The target is a glycosyltransferase family 2 protein from Listeria booriae, possibly a single domain of it.

Target sequence: MENERISIIMPSYNSAKTIERAIQSVLAQTYQNLELLIIDDDSSDETCHIIQKIADERIRLIRLKQNGGSAVARNTGIEVATGRYIAFLDSDDRLASKKISMTARFHDCQ

Starting nanobody, numbered sequentially along the chain: QVQLQESGGGLVQAGGSLRLSCAASGTIDSINQAGWYRQAPGKEREFVATIYLSGSTYYADSVKGRFTISRDNAKNTVYLQMNSLKPEDTAVYYCAVLIGRYTPDLYWGQGTQVTVSS

This is the structural model for those sequences.
Amino acid sequence: MENERISIIMPSYNSAKTIERAIQSVLAQTYQNLELLIIDDDSSDETCHIIQKIADERIRLIRLKQNGGSAVARNTGIEVATGRYIAFLDSDDRLASKKISMTARFHDCQ
Amino acid sequence: QVQLQESGGGLVQAGGSLRLSCAASGTIDSINQAGWYRQAPGKEREFVATIYLSGSTYYADSVKGRFTISRDNAKNTVYLQMNSLKPEDTAVYYCAVLIGRYTPDLYWGQGTQVTVSS
């Protein structure tokens, strides 16, 4: 578990005001072997532009072609996740600063 | 509009090799990231391999050392070289391609069957 990839799925919709701090809280984690899957539910504000400006190879942005809601976004993230473990984080939330390895919600990737 | 054409699947004996191809056509800006996923009967789709825009690769543990993902950007094609095949590799293999440099759209292929007999 200590070196296993963790996929963090972040559904995103019109989150320009909060998305950057949500992303930075993930990137600031001491656990480095992670991917941040941002599934954008067809935002019309600056959300995608803000995400694109953050240069980190662990960020994977996927834009849905039309707004399908948070369930569609979560399912898309699960389908493309490459990690052994999956965690969810809302685009208007922050991880407690340093403890992703202890608090990841375990989900069977079957 | 983008179309993905997978090819290269088939029946092969254990220990054998197959090379899968996924060719993208239509209105292609650029292939950002591409990957292969597989689904065995009665199971959920699972990750196999991905190749990033940088050329870096990542593999599921079950295929690491046996499978190699690669890409030919001039042909808009992604490959999966599958060596040392095992019966548990039997599945429908799907390519997934992110197209667009900045706000990439996800496209899935229709799948190609790989059957590995013992």

Every structure and binding outcome here is a prediction from a modeled interface, not a measurement.

If p.Tyr102Gly/p.Thr103Val/p.Pro104Leu/p.Leu106Pro is introduced into the binder's CDR3, predicted binding improves greatly. The loop shifts along the target strand that runs from Arg60 to Arg63. Binder Pro104 rests on target Leu61 and forms a backbone hydrogen bond with Arg63, whereas Leu104 lies against Arg60 and pairs its backbone with Leu61. Val103 packs on target Leu61 and Arg63, where threonine makes only glancing contacts, and position 106 moves from target Val80 to Ile62. Gly102 gives up the tyrosine's packing and backbone hydrogen bond with target Gln52.

Elsewhere, binder Asn32 gains a hydrogen bond to target Arg60 and Thr50 settles on Thr82, while binder Leu98 and Trp108 lose their packing on Ile62 and Val80, respectively. A closer fit to the strand may explain the gain, but no single replacement can take the credit. This mutant becomes the baseline.

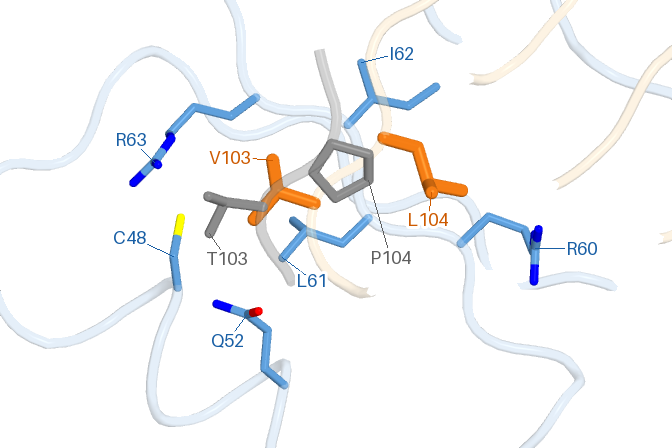
Binder p.Pro104Leu and p.Thr103Val near target Gln52 and Arg60 to Arg63, with old side chains gray, new ones orange and target residues blue. Here and below, any dashes link polar atoms that lie close in one sampled model; a bond that most other predictions lack is treated as absent in the text.

p.Leu104Lys renders the binder far less potent in the prediction. No reliable bound arrangement emerges. Lysine could in principle keep the backbone hydrogen bond to target Leu61, so the side chain is the likely cause: it trades leucine's branched, nonpolar surface for a positive charge beside target Arg60. The baseline keeps Leu104.

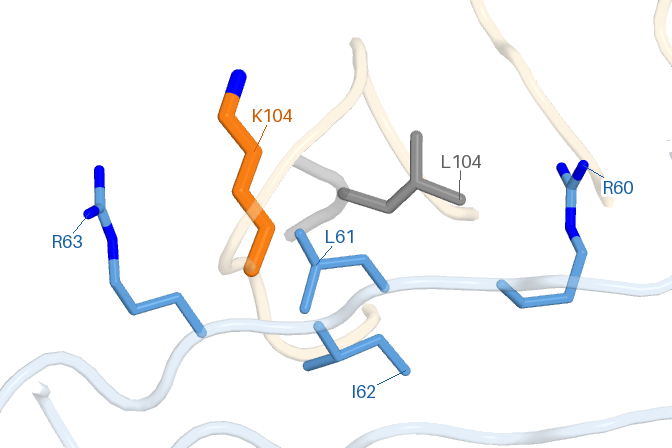
Binder p.Leu104Lys, overlaid on the baseline pose, beside target Arg60 to Arg63.

The mutant p.Tyr58Ser/p.Leu104Phe/p.Asp105Ile/p.Pro106Ala is probably a much worse binder, by prediction, and the model cannot place it with confidence. In the baseline, CDR2 Tyr58 covers target Arg5 and Thr82, Asp105 forms a salt bridge with target Lys65, and Leu104 and Pro106 sit on the strand. Removing the ring and the charge while reshaping the strand contacts leaves several possible causes. None of these replacements is kept.

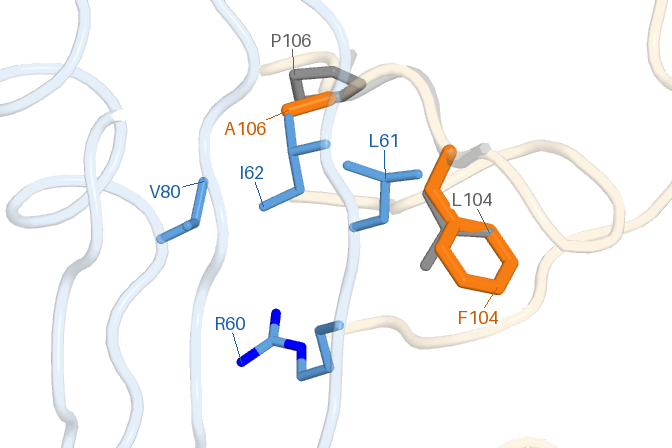
Binder p.Leu104Phe and p.Pro106Ala with target Arg60, Leu61, Ile62 and Val80.

With p.Asn32Glu, predicted affinity stays about level with the baseline. In CDR1, asparagine hydrogen-bonds to target Arg60, while the longer glutamate only brushes it despite their opposite charges. That hydrogen bond therefore seems dispensable, or its loss is offset by general charge attraction. Asn32 stays.

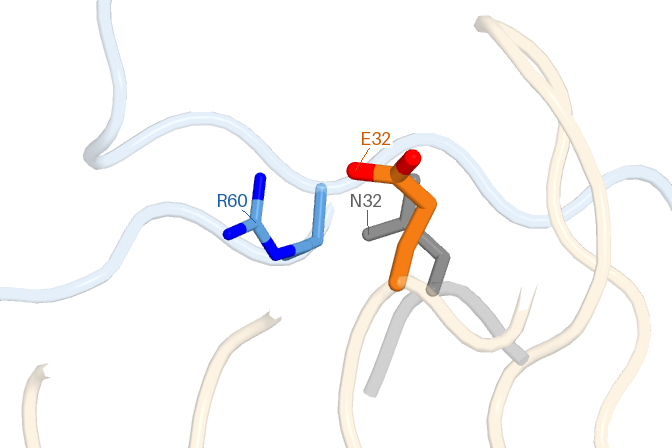
Binder p.Asn32Glu next to target Arg60.

If p.Leu104Tyr is introduced, binding is expected to weaken sharply. The model finds no convincing complex. Aromatic rings often stack well on arginine, yet tyrosine does not substitute for leucine against target Arg60. Since a neutral ring fares as poorly as lysine, charge alone cannot explain this position, and shape probably matters too. The baseline is unchanged.

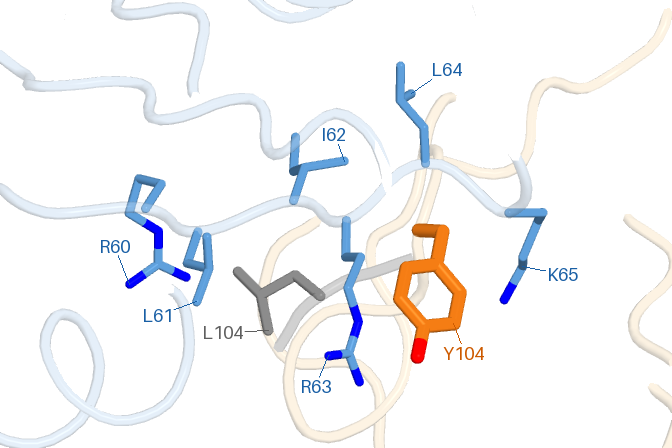
Binder p.Leu104Tyr, overlaid on the baseline pose, along target Arg60 to Lys65.

p.Tyr52Leu/p.Leu98Gly/p.Leu104Ile/p.Pro106Ala leaves the binder much less potent in the model, with no dependable pose. Leucine at CDR2 position 52 cannot make the tyrosine's hydrogen bond to target Arg5. In CDR3, Leu98 only grazes target Ile62 and Val80, but glycine there and alanine at 106 could loosen the loop, and isoleucine at 104 moves the branch closer to the backbone. These effects cannot be separated, and the mutant is set aside.

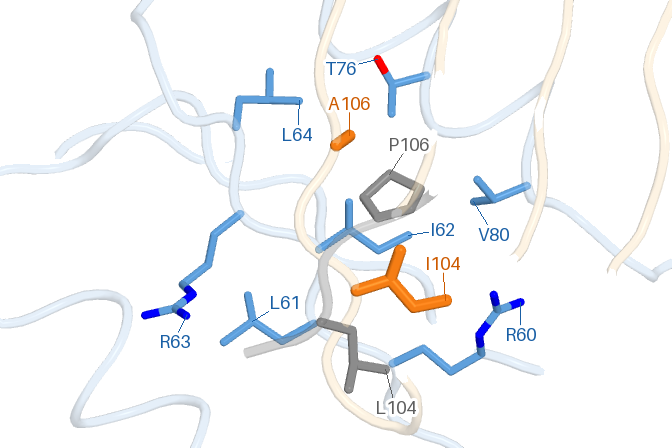
Binder p.Leu104Ile and p.Pro106Ala near target Arg60 to Leu64, Thr76 and Val80.

The prediction marks p.Ser30Ile as probably a better binder. Neither serine nor isoleucine at this CDR1 position touches the target steadily. The new contact appears elsewhere, as binder Tyr58 gains a hydrogen bond to the backbone of target Arg5. An indirect effect on loop shape or docking angle is possible, but the contacts do not show how it would arise. Ile30 joins the baseline.

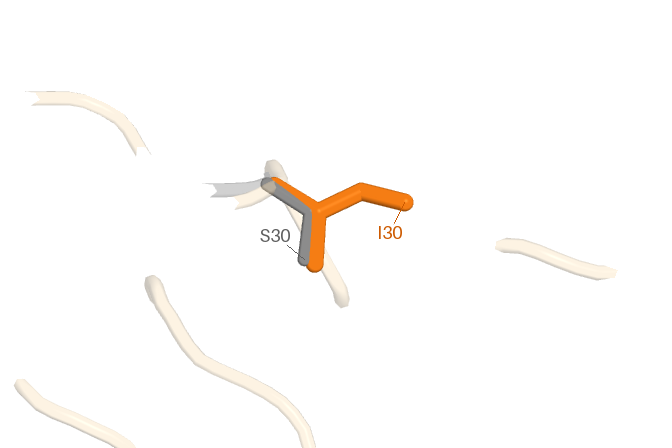
Binder p.Ser30Ile, with no target residue close enough to be drawn.

For p.Tyr58Arg/p.Gly102Ser/p.Val103Thr/p.Leu104Ala, computed affinity falls far below the baseline. The binding mode is left uncertain. Arginine at 58 replaces a ring that packs on target Arg5 and Thr82, and might be repelled by Arg5. In CDR3, serine restricts a flexible position with little target contact, threonine adds polarity where valine meets target Gln52, Leu61 and Arg63, and alanine removes most of the surface offered to Arg60. Any of these could contribute, and none is retained.

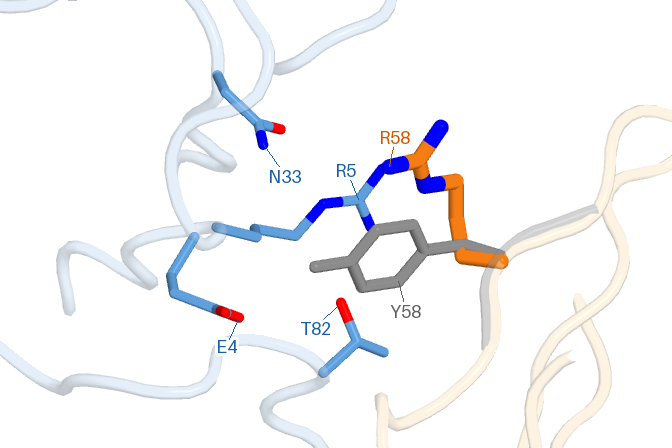
Binder p.Tyr58Arg, overlaid on the baseline pose, with target Glu4, Arg5, Asn33 and Thr82.

If p.Tyr52Asp/p.Tyr58Arg/p.Leu98Ala/p.Leu104Glu is introduced, modeled binding weakens severely. Aspartate at 52 and glutamate at 104 might look like natural partners for target Arg5 and Arg60, but no trustworthy complex forms. The mutant also loses both CDR2 tyrosines that engage Arg5 and trims Leu98. Complementary charge apparently cannot make up for the lost packing and hydrogen bonds in this combination, so the baseline stands.

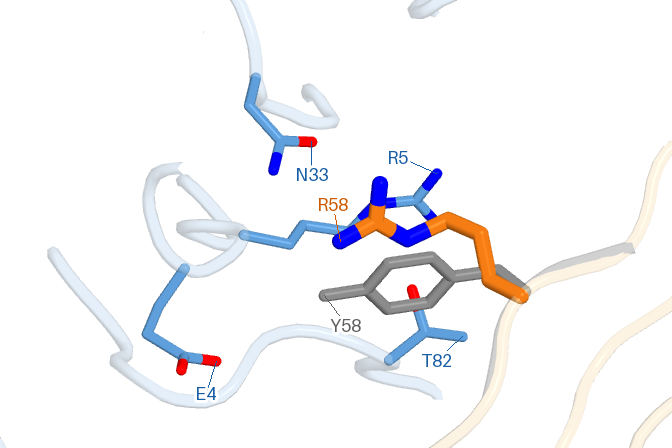
Binder p.Tyr58Arg, overlaid on the baseline pose, near target Glu4, Arg5 and Thr82.

p.Asn32Glu/p.Tyr58Phe/p.Val103Pro/p.Tyr107Thr makes the binder far less potent by prediction, and its placement is unresolved. Glu32 is tolerated alone on the earlier baseline, and Tyr107 has no steady target contact, which directs suspicion to the other replacements. Phe58 lacks the hydroxyl that probably bonds to the backbone of target Arg5. Pro103 constrains the main chain just before the binder's pairing with target Leu61. Neither is isolated here, and the mutant is dropped.

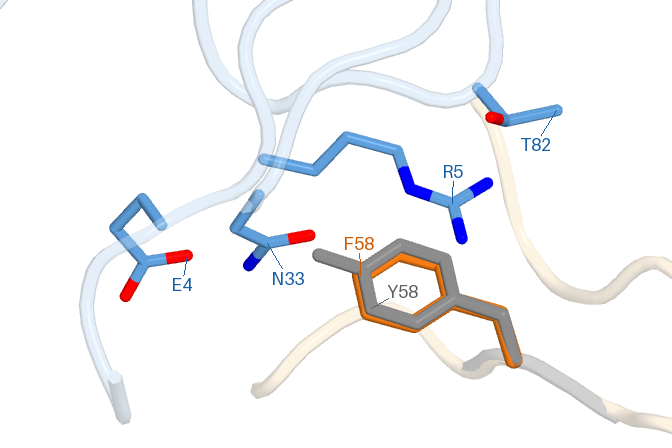
Binder p.Tyr58Phe, overlaid on the baseline pose, with target Glu4, Arg5, Asn33 and Thr82.

The model rates p.Gln33Tyr as probably a far worse binder. CDR1 Gln33 hydrogen-bonds to target Arg60, whereas tyrosine lies against target Thr82 instead. Binder Asn32 also loses its bond to Arg60, and Tyr58 its bond to the Arg5 backbone. Renewed packing of binder Leu98 on target Ile62 does not compensate. The bulky ring seems to disturb polar contacts well beyond its own position, so Gln33 stays.

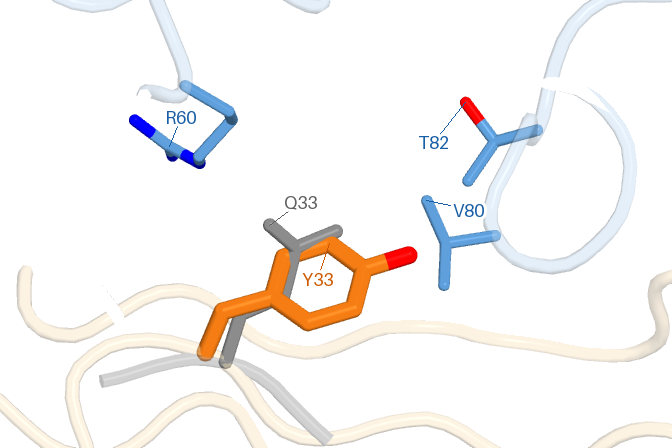
Binder p.Gln33Tyr among target Arg60, Val80 and Thr82.

With p.Pro106Gly, predicted affinity drops steeply from the baseline. No well-defined complex is found. Proline both packs on target Ile62 and restricts the CDR3 backbone, and glycine does neither. The lost nonpolar contact, the added flexibility or both may be responsible. Pro106 is kept.

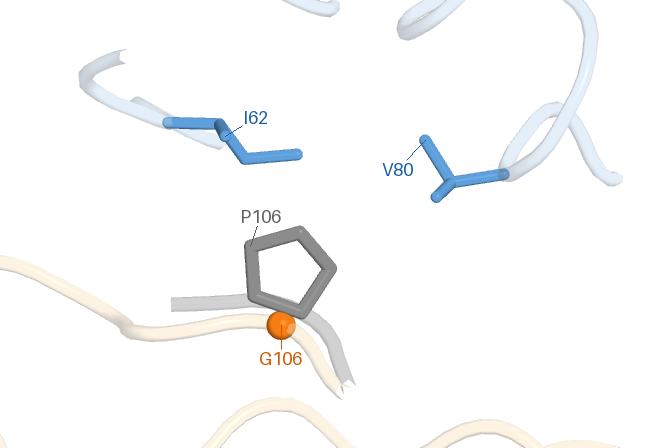
Binder p.Pro106Gly, overlaid on the baseline pose, near target Ile62 and Val80.

If p.Asp105Glu is introduced, predicted binding stays about the same. Aspartate forms a salt bridge with Lys65, in the target loop just past the strand, while glutamate makes only slight contact with it. The exact geometry of this pair seems unimportant, although the result does not show whether the negative charge itself is needed. The baseline retains Asp105.

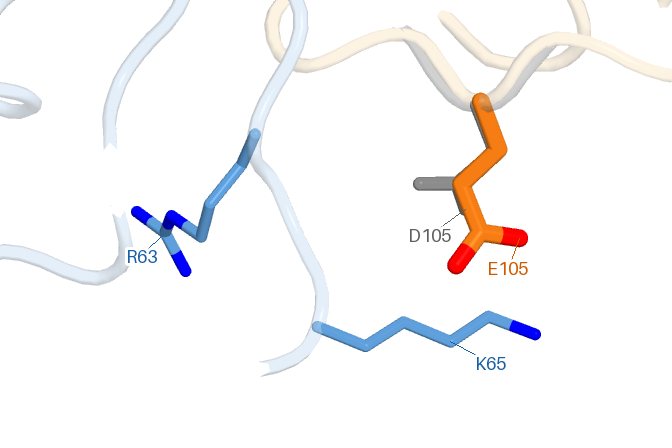
Binder p.Asp105Glu with target Arg63 and Lys65.

p.Asn32Asp renders the binder neither more nor less potent in the prediction. The hydrogen bond to target Arg60 becomes a salt bridge, with no clear benefit, perhaps because burying part of a charge costs about what the pairing returns. Together with the glutamate result, this suggests that position 32 is permissive among these polar side chains. Asn32 remains.

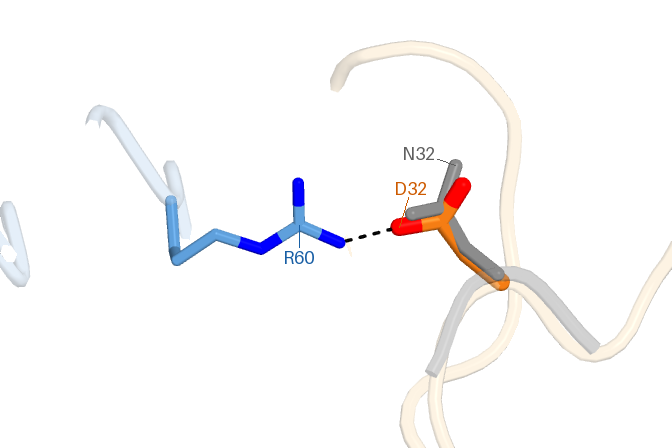
Binder p.Asn32Asp beside target Arg60.

The mutant p.Leu98Trp/p.Val103Gln/p.Leu104Trp/p.Pro106Met is computed to be probably a much worse binder. Its interface is rearranged. Trp98 takes over the packing on target Arg60, Gln103 and Trp104 only skim the target, and the backbone pairing with target Leu61 disappears. Met106 rests on target Val80 rather than Ile62.

Binder Tyr52 and Ser54 now reach target Glu57, and binder Asp61 forms a salt bridge with Arg84. However, binder Tyr58 loses its bond to the Arg5 backbone, Asp105 its bridge to Lys65, and Trp108 its packing on Glu79. The larger side chains plausibly push CDR3 off the strand, and the new contacts do not repay the loss. The baseline holds.

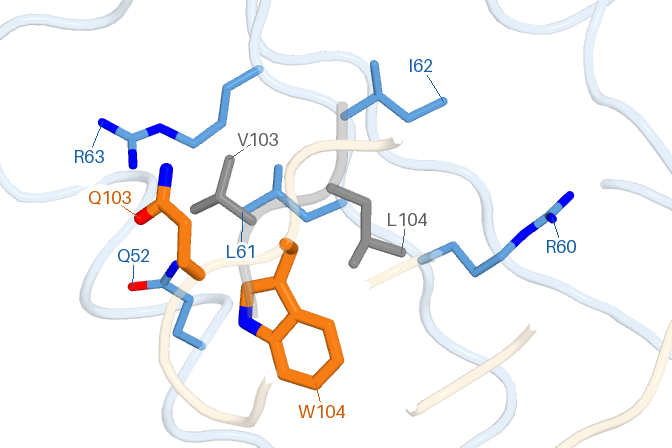
Binder p.Leu104Trp and p.Val103Gln with target Gln52 and Arg60 to Arg63.

For p.Gln33Tyr/p.Leu98Tyr/p.Val103Trp/p.Leu104Val, expected affinity is greatly diminished against the baseline, and no credible docking results. Tyr33, which gives up the hydrogen bond to target Arg60, is already damaging alone and could be enough. Rings at 98 and 103 may add crowding near the strand, while valine at 104 has less reach toward Arg60 than leucine. These replacements are not carried forward.

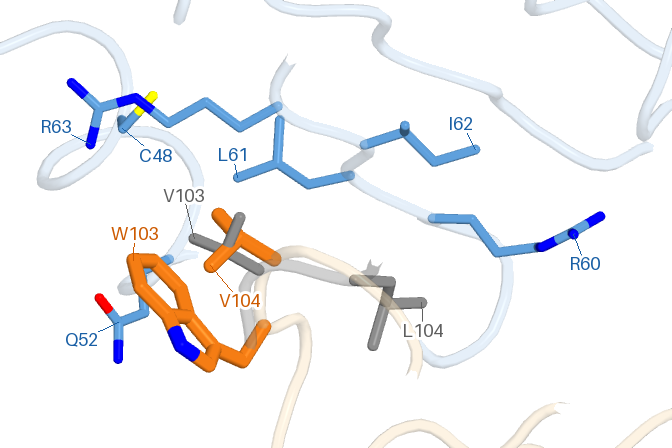
Binder p.Val103Trp and p.Leu104Val near target Cys48, Gln52 and Arg60 to Arg63.

If p.Tyr58Thr/p.Leu98Gln/p.Leu104Ile/p.Asp105Leu is introduced, binding is predicted to become far weaker. The model settles on no reliable arrangement. Threonine is probably too short to reproduce the tyrosine's contacts with target Arg5 and Thr82, glutamine brings polarity near target Ile62 and Val80, and Leu105 cannot form a salt bridge with Lys65. Isoleucine at 104 again comes with other changes, so its own effect remains unknown. The baseline is retained.

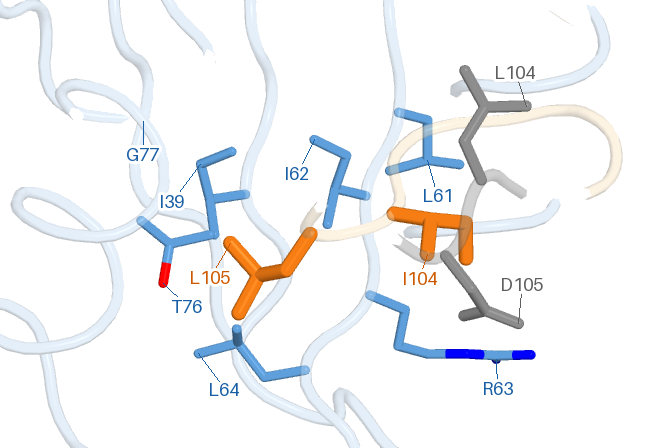
Binder p.Leu104Ile and p.Asp105Leu, overlaid on the baseline pose, near target Ile39, Leu61 to Leu64, Thr76 and Gly77.

The best design overall carries p.Ser30Ile/p.Tyr102Gly/p.Thr103Val/p.Pro104Leu/p.Leu106Pro. It is predicted to bind far better than the starting nanobody, with a confidently modeled interface.

Final sequence: QVQLQESGGGLVQAGGSLRLSCAASGTIDIINQAGWYRQAPGKEREFVATIYLSGSTYYADSVKGRFTISRDNAKNTVYLQMNSLKPEDTAVYYCAVLIGRGVLDPYWGQGTQVTVSS

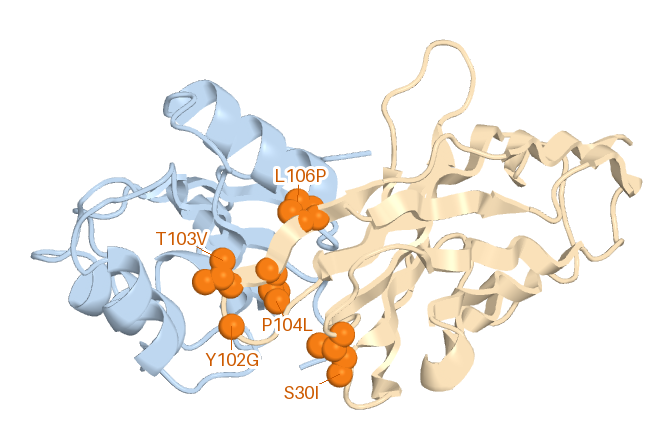
The whole final complex, with the target pale blue, the binder pale orange and the side chains that differ from the start as orange spheres.

The predictions favor a CDR3 that lies closely along the target's Arg60 to Arg63 strand, using modestly sized nonpolar side chains. Binder Leu104 packs on Arg60 and pairs its backbone with Leu61, Pro106 covers Ile62, and Val103 meets Leu61, Arg63 and the helical Gln52. Single replacements support leucine at 104 and proline at 106, while Val103 and Gly102 are supported only as part of a group. In CDR1, the predictions favor the slender, polar Gln33 for bonding to Arg60, and Ile30 for reasons the contacts leave unexplained.

Around the strand, the favored design keeps binder Tyr52 and Tyr58 hydrogen-bonded to target Arg5, although neither is tested alone. Binder Phe47, Thr50 and Tyr58 pack on target Thr82, while framework Tyr37 and Trp108 engage the helical Val80 and Glu79, respectively. Binder Asp61 remains close to the like-charged target Glu4, an untested opening for improvement.

There is latitude at binder position 32, which accepts asparagine, aspartate or glutamate, and at 105, which accepts either acid, but these swaps bring no clear predicted gain. The predictions argue against lysine or tyrosine at 104, glycine at 106, tyrosine at 33, and combinations that load CDR3 with bulky rings. Every mutant that replaces Leu104 does much worse, so that residue and its backbone pairing with the target strand are the first things to preserve.